Interviewer: How does a binder grip a helix whose greasy side chains sit among charged ones? That is the problem posed by this site on a PIN domain-containing protein from the Terrabacteria group.

The target sequence is: MRPNAPGTILDASALLALPRSIYARTLVDISIREGRPLVIPAASLYAAALAGADPDEFDTLDYTVTALSQTAIPGMLAIARTATGPIDWDLCQVAWEATTTGYPVLTDNPGPYAYLSVPIDLELI

The starting design, a 66-residue minibinder, is: SDEKIRRAREWIYDLDVELKRLREEYEELKRENGGEVSEEDERRFEMKMSIFEEYKRELEREIEAQ

Predicted complex (target, then binder):
């Protein structure tokens, strides 16, 4: 892991993993203590909630939930259209935000990121 | 405060349990693969161990400061 990563993006799989993974919770707690941003794309939160996560767990000052905005759409479309395999729409927002922030993505589902034409730093749970 | 120390001790306990589980998982993986672990798996194991041990040291310092 890079020392002093400037922030971390949480994808849907990371949100689902937090209740049961000491490693994921440790990384989150370290970020909170050090004041580094924990970014949750709204698409990640929605996808995780559909799969059983409690979205209210992330409604705190520790997390920044980022809106799916019209200004992000062209970048997300470029990512989707250049992908070499199937990726879900929520990962398009994750990838767009990772490219714009430079933040690594916390995930326990790394496979779909291999389809992306853009380099994304992953932190595997 | 006493609550902060209590939480730090609970975290250390959980980290110690997880460190033991992670070492056992590594040895199991090694046995399953004829005594070898890929360089990628080795790096991931070492990274997780390092993060757990570093966080444990931070919590221990927090307890000592009280």
């Amino acid at each position: 892991m890079r020392p002093n990563a400037p922030g971390t993006i949480l994808d849907a799989s990371a949100l689902l993993a937090l209740p049961r993974s000491i490693y994921a919770r440790t990384l989150v707690d370290i970020s909170i203590r050090e004041g580094r941003p924990l970014v949750i794309p709204a698409a990640s939160l929605y996808a995780a909630a559909l799969a059983g996560a409690d979205p209210d767990e992330f409604d705190t000052l520790d997390y920044t939930v980022t809106a799916l905005s019209q200004t992000a759409i062209p970048g997300m479309l470029a990512i989707a259209r250049t992908a070499t395999g199937p990726i879900d729409w929520d990962l398009c927002q994750v990838a767009w935000e990772a490219t714009t922030t430079g933040y690594p993505v916390l995930t326990d589902n790394p496979g779909p990121y291999a389809y992306l034409s853009v380099p994304i730093d992953l932190e595997l749970i | 405060s006493d609550e902060k120390i209590r939480r730090a001790r609970e975290w250390i306990y959980d980290l110690d349990v997880e460190l033991k589980r992670l070492r056992e998982e590594y040895e199991e993986l090694k046995r399953e693969n004829g005594g070898e672990v890929s360089e990628e798996d080795e790096r991931r194991f070492e990274m997780k161990m390092s993060i757990f041990e570093e966080y444990k040291r931070e919590l221990e310092r927090e307890i000592e400061a009280q």

Designer: It has to cover the hydrophobic surface while leaving the charges with partners or water, and here it brings two helices to the job. All structures and binding outcomes are computed predictions, not measurements. Each change is made to the best design so far, the reference, and compared with it.

Interviewer: Start with the binder's first helix. Is E18→K bad news for binding?

Designer: Yes, predicted binding suffers. E18 rests against target I22, and with lysine the binder cannot be placed reliably. A positive charge near target R25 may be unwelcome, though that is an inference. E18 stays.

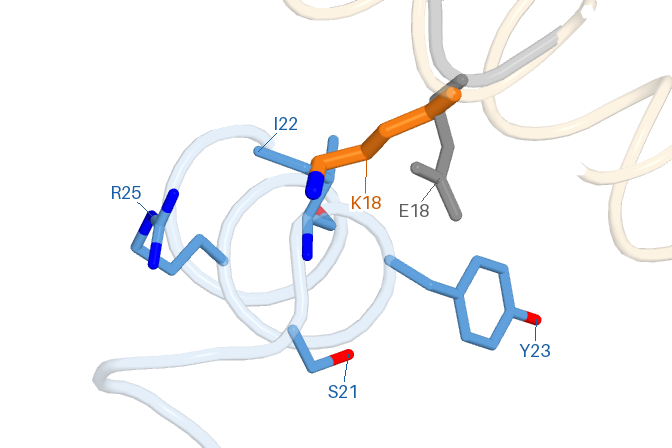
E18→K overlaid on the earlier pose, with the old side chain gray, the new one orange, and target S21, I22, Y23 and R25 blue. The close-ups each come from a single predicted structure, whose polar contacts are dashed; the text counts only contacts that most of the models share.

Interviewer: Is it true that R43→Q, in the second helix, would leave binding unaffected?

Designer: Yes, essentially unaffected in the prediction. Neither side chain keeps a lasting contact with the target, so there seems little to gain or lose. The reference keeps R43.

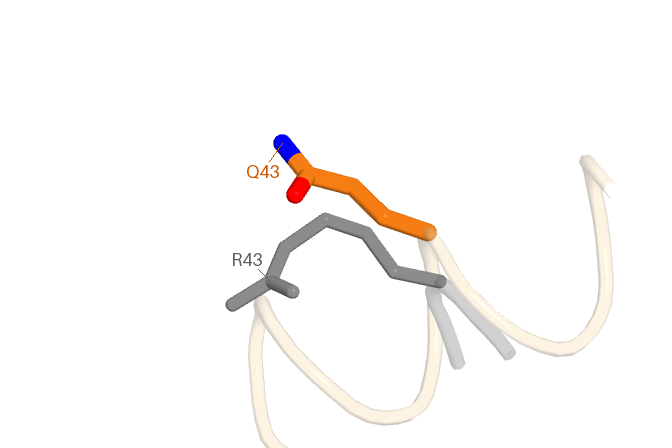
R43→Q, with no target residue near enough to draw.

Interviewer: How do you rate L59→P, on the same helix?

Designer: Very harmful, by prediction. L59 only grazes target R33, yet the variant has no dependable docked position. Proline lacks the backbone hydrogen a helix needs, so it probably distorts the stretch carrying binder Y55 and E62, which both engage R33. It is dropped.

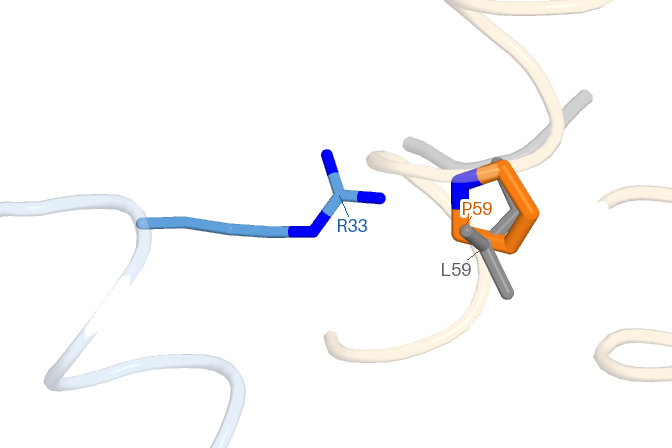
L59→P overlaid on the earlier pose, beside target R33.

Interviewer: Does M47→D compromise binding relative to the reference?

Designer: No, it is predicted to match it. M47, in the second helix, leans on target M1, while aspartate holds on to nothing. That hydrophobic contact apparently contributes little. With no gain, M47 stays.

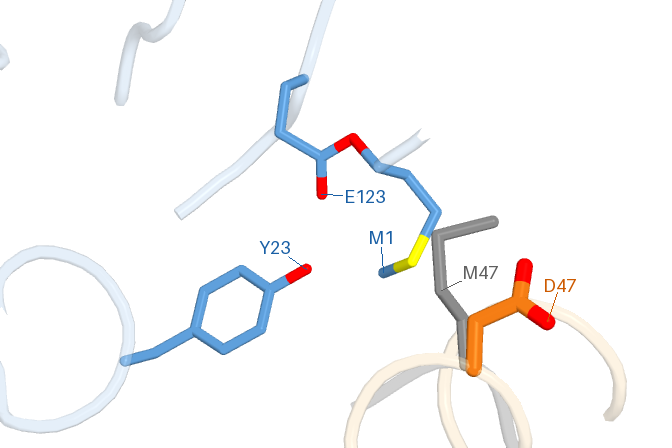
M47→D with target M1, Y23 and E123.

Interviewer: Is binding preserved, improved or reduced after E18→A?

Designer: Improved, as modelled. Alanine touches target I22 just as glutamate does, but brings no charge to that hydrophobic side chain. Given the lysine result, a small neutral residue seems to suit this spot better than a long one of either charge. This becomes the reference.

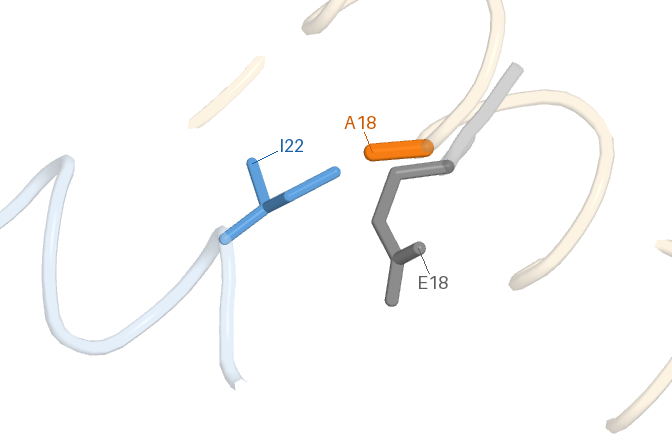
E18→A next to target I22.

Interviewer: Frankly, is E58→H bad news?

Designer: Yes, computed binding falls. E58, in the second helix, sits near the like charge of target E34. Histidine removes that pairing and lies against target R33, but binder F52 loses contact with target T26. Perhaps a negative charge near R33 is worth more than the repulsion costs. E58 is retained.

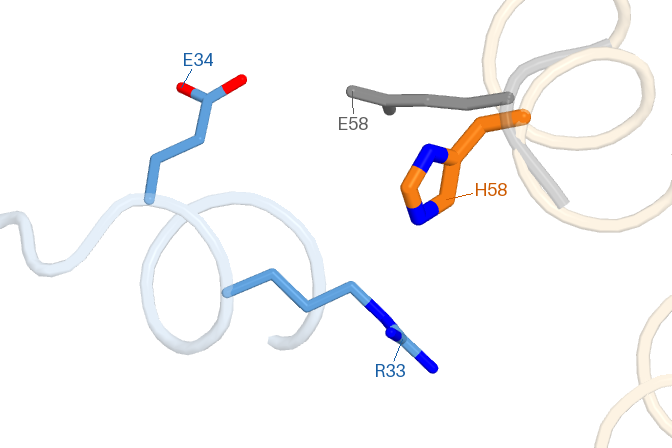
E58→H with target R33 and E34.

Interviewer: Would L15→N, in the first helix, leave binding unaffected?

Designer: No, binding is expected to drop sharply. L15 merely brushes target T26, so its contacts do not explain why the variant finds no reliable placement. Leucine may help hold the binder's helices together, a job that suits polar asparagine poorly. L15 stays.

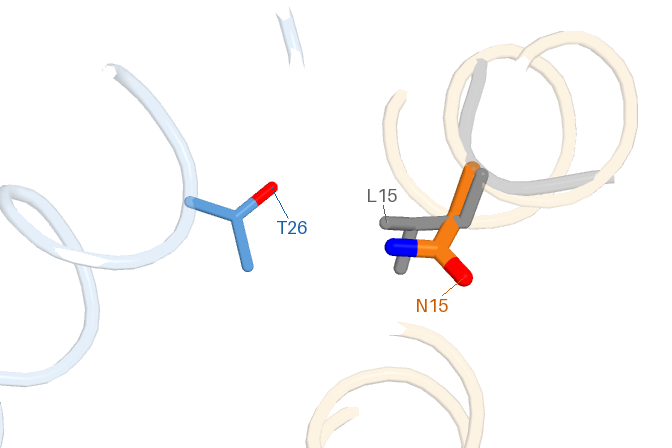
L15→N overlaid on the earlier pose, near target T26.

Interviewer: Rate F52→Q as a change to the binder.

Designer: Beneficial, the prediction says. From the second helix, F52 covers target I22, Y23 and T26. Glutamine stays against Y23 and hydrogen-bonds to its backbone. Binder D14 and L15 now reach I22, although binder W11 leaves T26 and binder R44 loses its hydrogen bond to the backbone of target I125. Removing the bulky ring may let the first helix settle around I22. Q52 is carried forward.

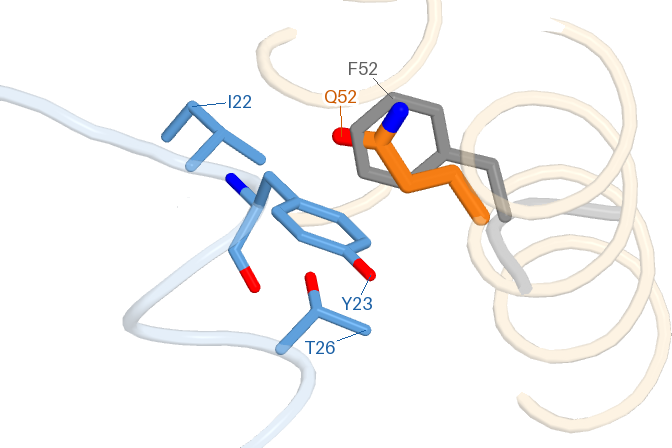
F52→Q with target I22, Y23 and T26.

Interviewer: Does I51→E, next door, compromise binding?

Designer: Yes, severely, in the model. I51 nestles against target Y23 and L27. Glutamate makes no stable contact, and the binder docks differently. The likely cause is the cost of stripping water from a charge to bury it in a hydrophobic patch. The reference keeps I51.

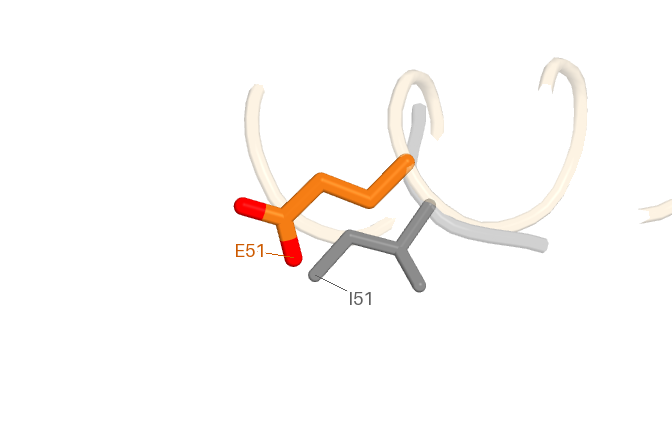
I51→E with the old binder overlaid on the new pose and no target residue within drawing range.

Interviewer: Following M47→R, is binding preserved, improved or reduced?

Designer: Predicted binding improves. In this reference M47 only skims target Y23, whereas arginine lies along target E123, on a strand, and forms a salt bridge with it. Binder E58 also gains a salt bridge to target R2. Since aspartate brings no benefit here, reach and positive charge probably matter. R47 joins the reference.

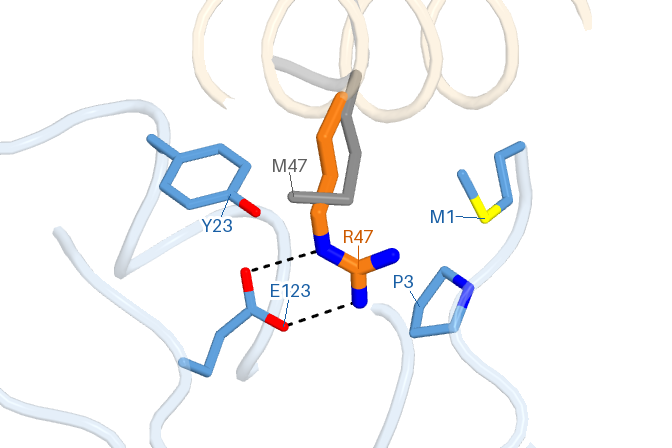
M47→R with target M1, P3, Y23 and E123.

Interviewer: Is the next step, E62→W, bad news for binding?

Designer: Yes, modelled binding suffers badly. E62, near the end of the second helix, forms a salt bridge with target R33. Tryptophan can stack on arginine in principle, but here it finds no lasting contact, so the charge pair appears to be lost for nothing. E62 remains.

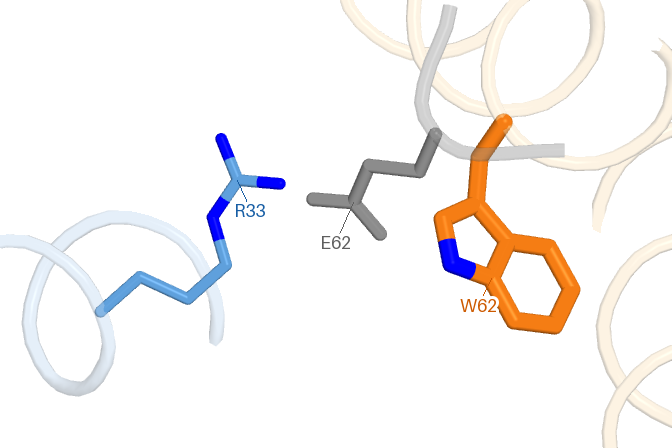
E62→W beside target R33.

Interviewer: Is it true that W11→F would leave binding as it is?

Designer: No, binding is predicted to rise. W11, in the first helix, lies against target R25 and D29. Phenylalanine keeps R25 and trades D29 for I22, while binder Q52 gains contact with target T26. The smaller, wholly nonpolar ring may fit better beside I22. This is the new reference.

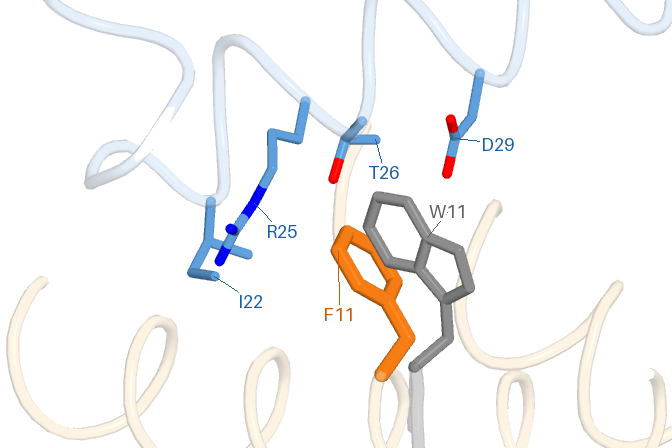
W11→F with target I22, R25, T26 and D29.

Interviewer: How would you rate I51→M?

Designer: Highly harmful, as computed. I51 now fits against target P3, Y23 and L27, and with methionine no convincing bound arrangement emerges. Set beside the glutamate result, this suggests that being hydrophobic is not enough, and that isoleucine's compact, branched shape counts too. I51 stays.

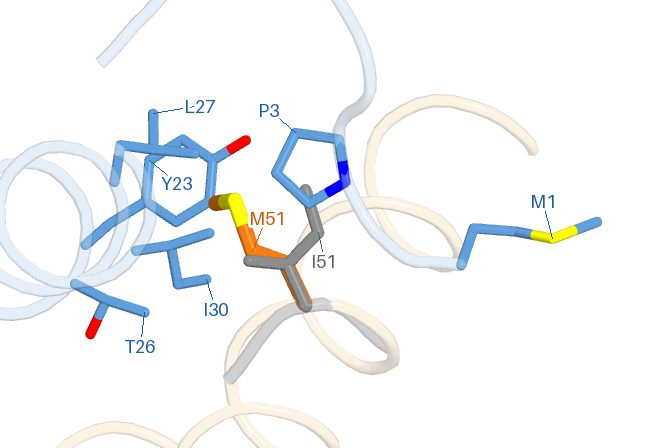
I51→M overlaid on the earlier pose, among target M1, P3, Y23, T26, L27 and I30.

Interviewer: Does E62→R compromise binding relative to the reference?

Designer: Yes, it weakens predicted binding. The salt bridge with target R33 gives way to a glancing touch between like charges. Binder Y55 also loses its hydrogen bond and packing with R33, and binder E58 loses its bridge to target R2. Both replacements of E62 point to a need for negative charge, so glutamate is kept.

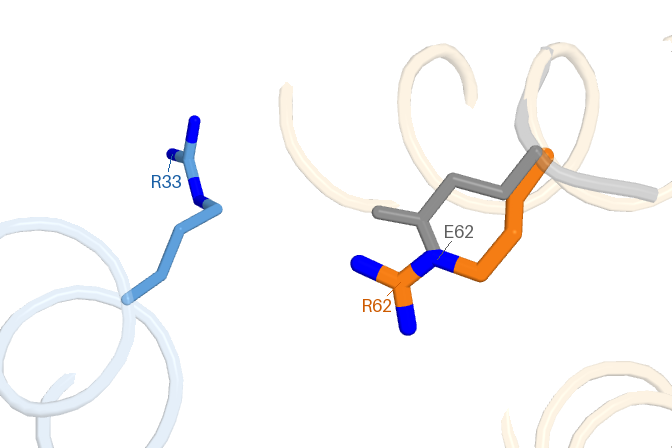
E62→R beside target R33.

Interviewer: Is binding preserved, improved or reduced with D14→S?

Designer: Greatly reduced, in the prediction. D14, in the first helix, touches target I22, and serine has no stable partner. Binder L15 also leaves I22, while binder F11 moves from target I22 and R25 to D29, I30 and R33. Aspartate seems to help keep this helix in position, though the contacts do not show how. D14 stays.

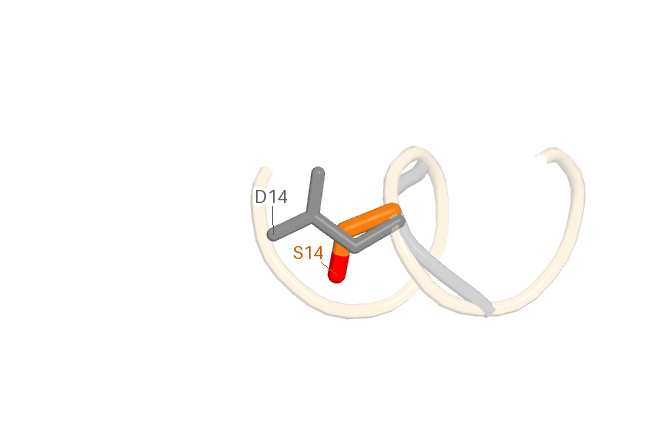
D14→S with the old binder overlaid on the new pose and no target residue close enough to show.

Interviewer: Plainly, is Q52→M bad news?

Designer: No, the prediction is neutral. Methionine still meets target Y23, but gives up the backbone hydrogen bond and the contact with target T26. That bond therefore looks dispensable, and glutamine's advantage over phenylalanine may come from being slimmer and more flexible. The reference keeps Q52.

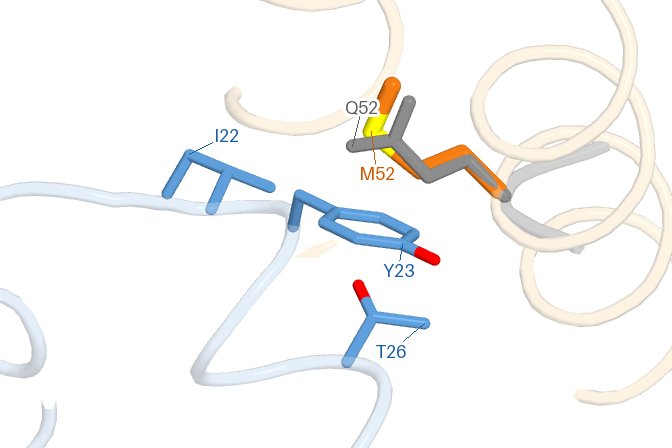
Q52→M with target I22, Y23 and T26.

Interviewer: Would L15→V leave binding unaffected?

Designer: No, expected binding drops steeply. L15 now rests on target I22, and the valine variant cannot be docked with confidence. Valine is hydrophobic but shorter and, like asparagine, less comfortable in a helix. Leucine's shape and helical preference may both matter, and it stays.

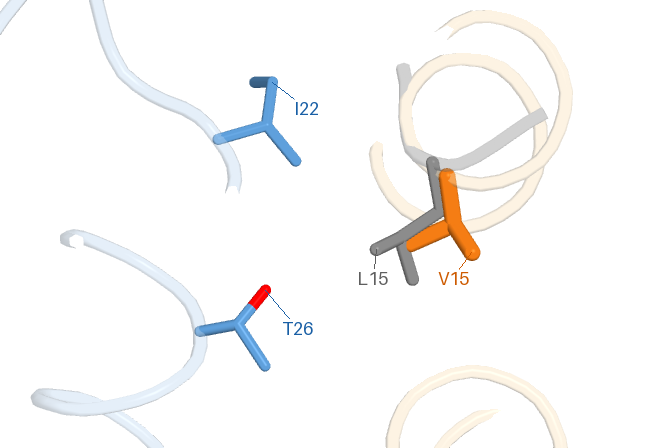
L15→V overlaid on the earlier pose, near target I22 and T26.

Interviewer: Which design comes out best overall?

Designer: The one carrying W11→F, E18→A, M47→R and F52→Q. It is predicted to bind far better than the start, with a confidently modelled interface.

Its sequence is: SDEKIRRAREFIYDLDVALKRLREEYEELKRENGGEVSEEDERRFERKMSIQEEYKRELEREIEAQ

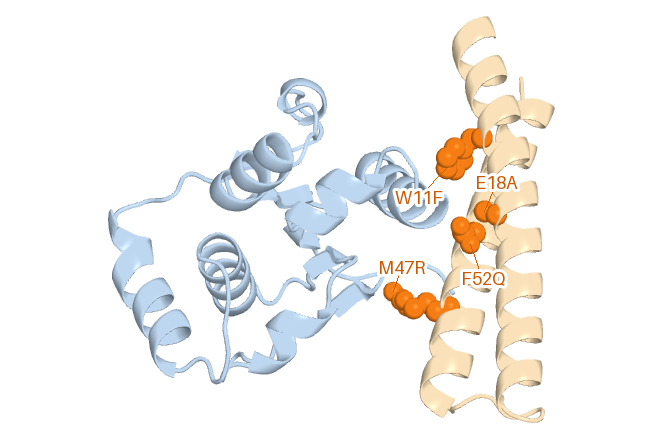
The whole final complex, with the target pale blue, the binder pale orange and the side chains that differ from the start as orange spheres.

Interviewer: So what does this target want from a binder?

Designer: The predictions favor a closely fitted hydrophobic center. On the first helix, F11, D14, L15 and A18 gather around target I22, supplying a modest aromatic ring, an aspartate, a leucine and a small neutral side chain. On the second, branched I51 fits target P3, Y23 and L27, while position 52 does better with flexible glutamine or methionine than with phenylalanine. Binder Y55 spans target T26, D29, I30 and R33, though no step tests it.

Around that center, they favor complementary charges: binder R47 for target E123, binder E58 for target R2 and R33, and binder E62 for R33. They argue against a charge at binder position 18 or 51, removing the acids at 14, 58 or 62, and proline within the second helix. Even mild-looking swaps, valine at 15 or methionine at 51, carry a large predicted cost.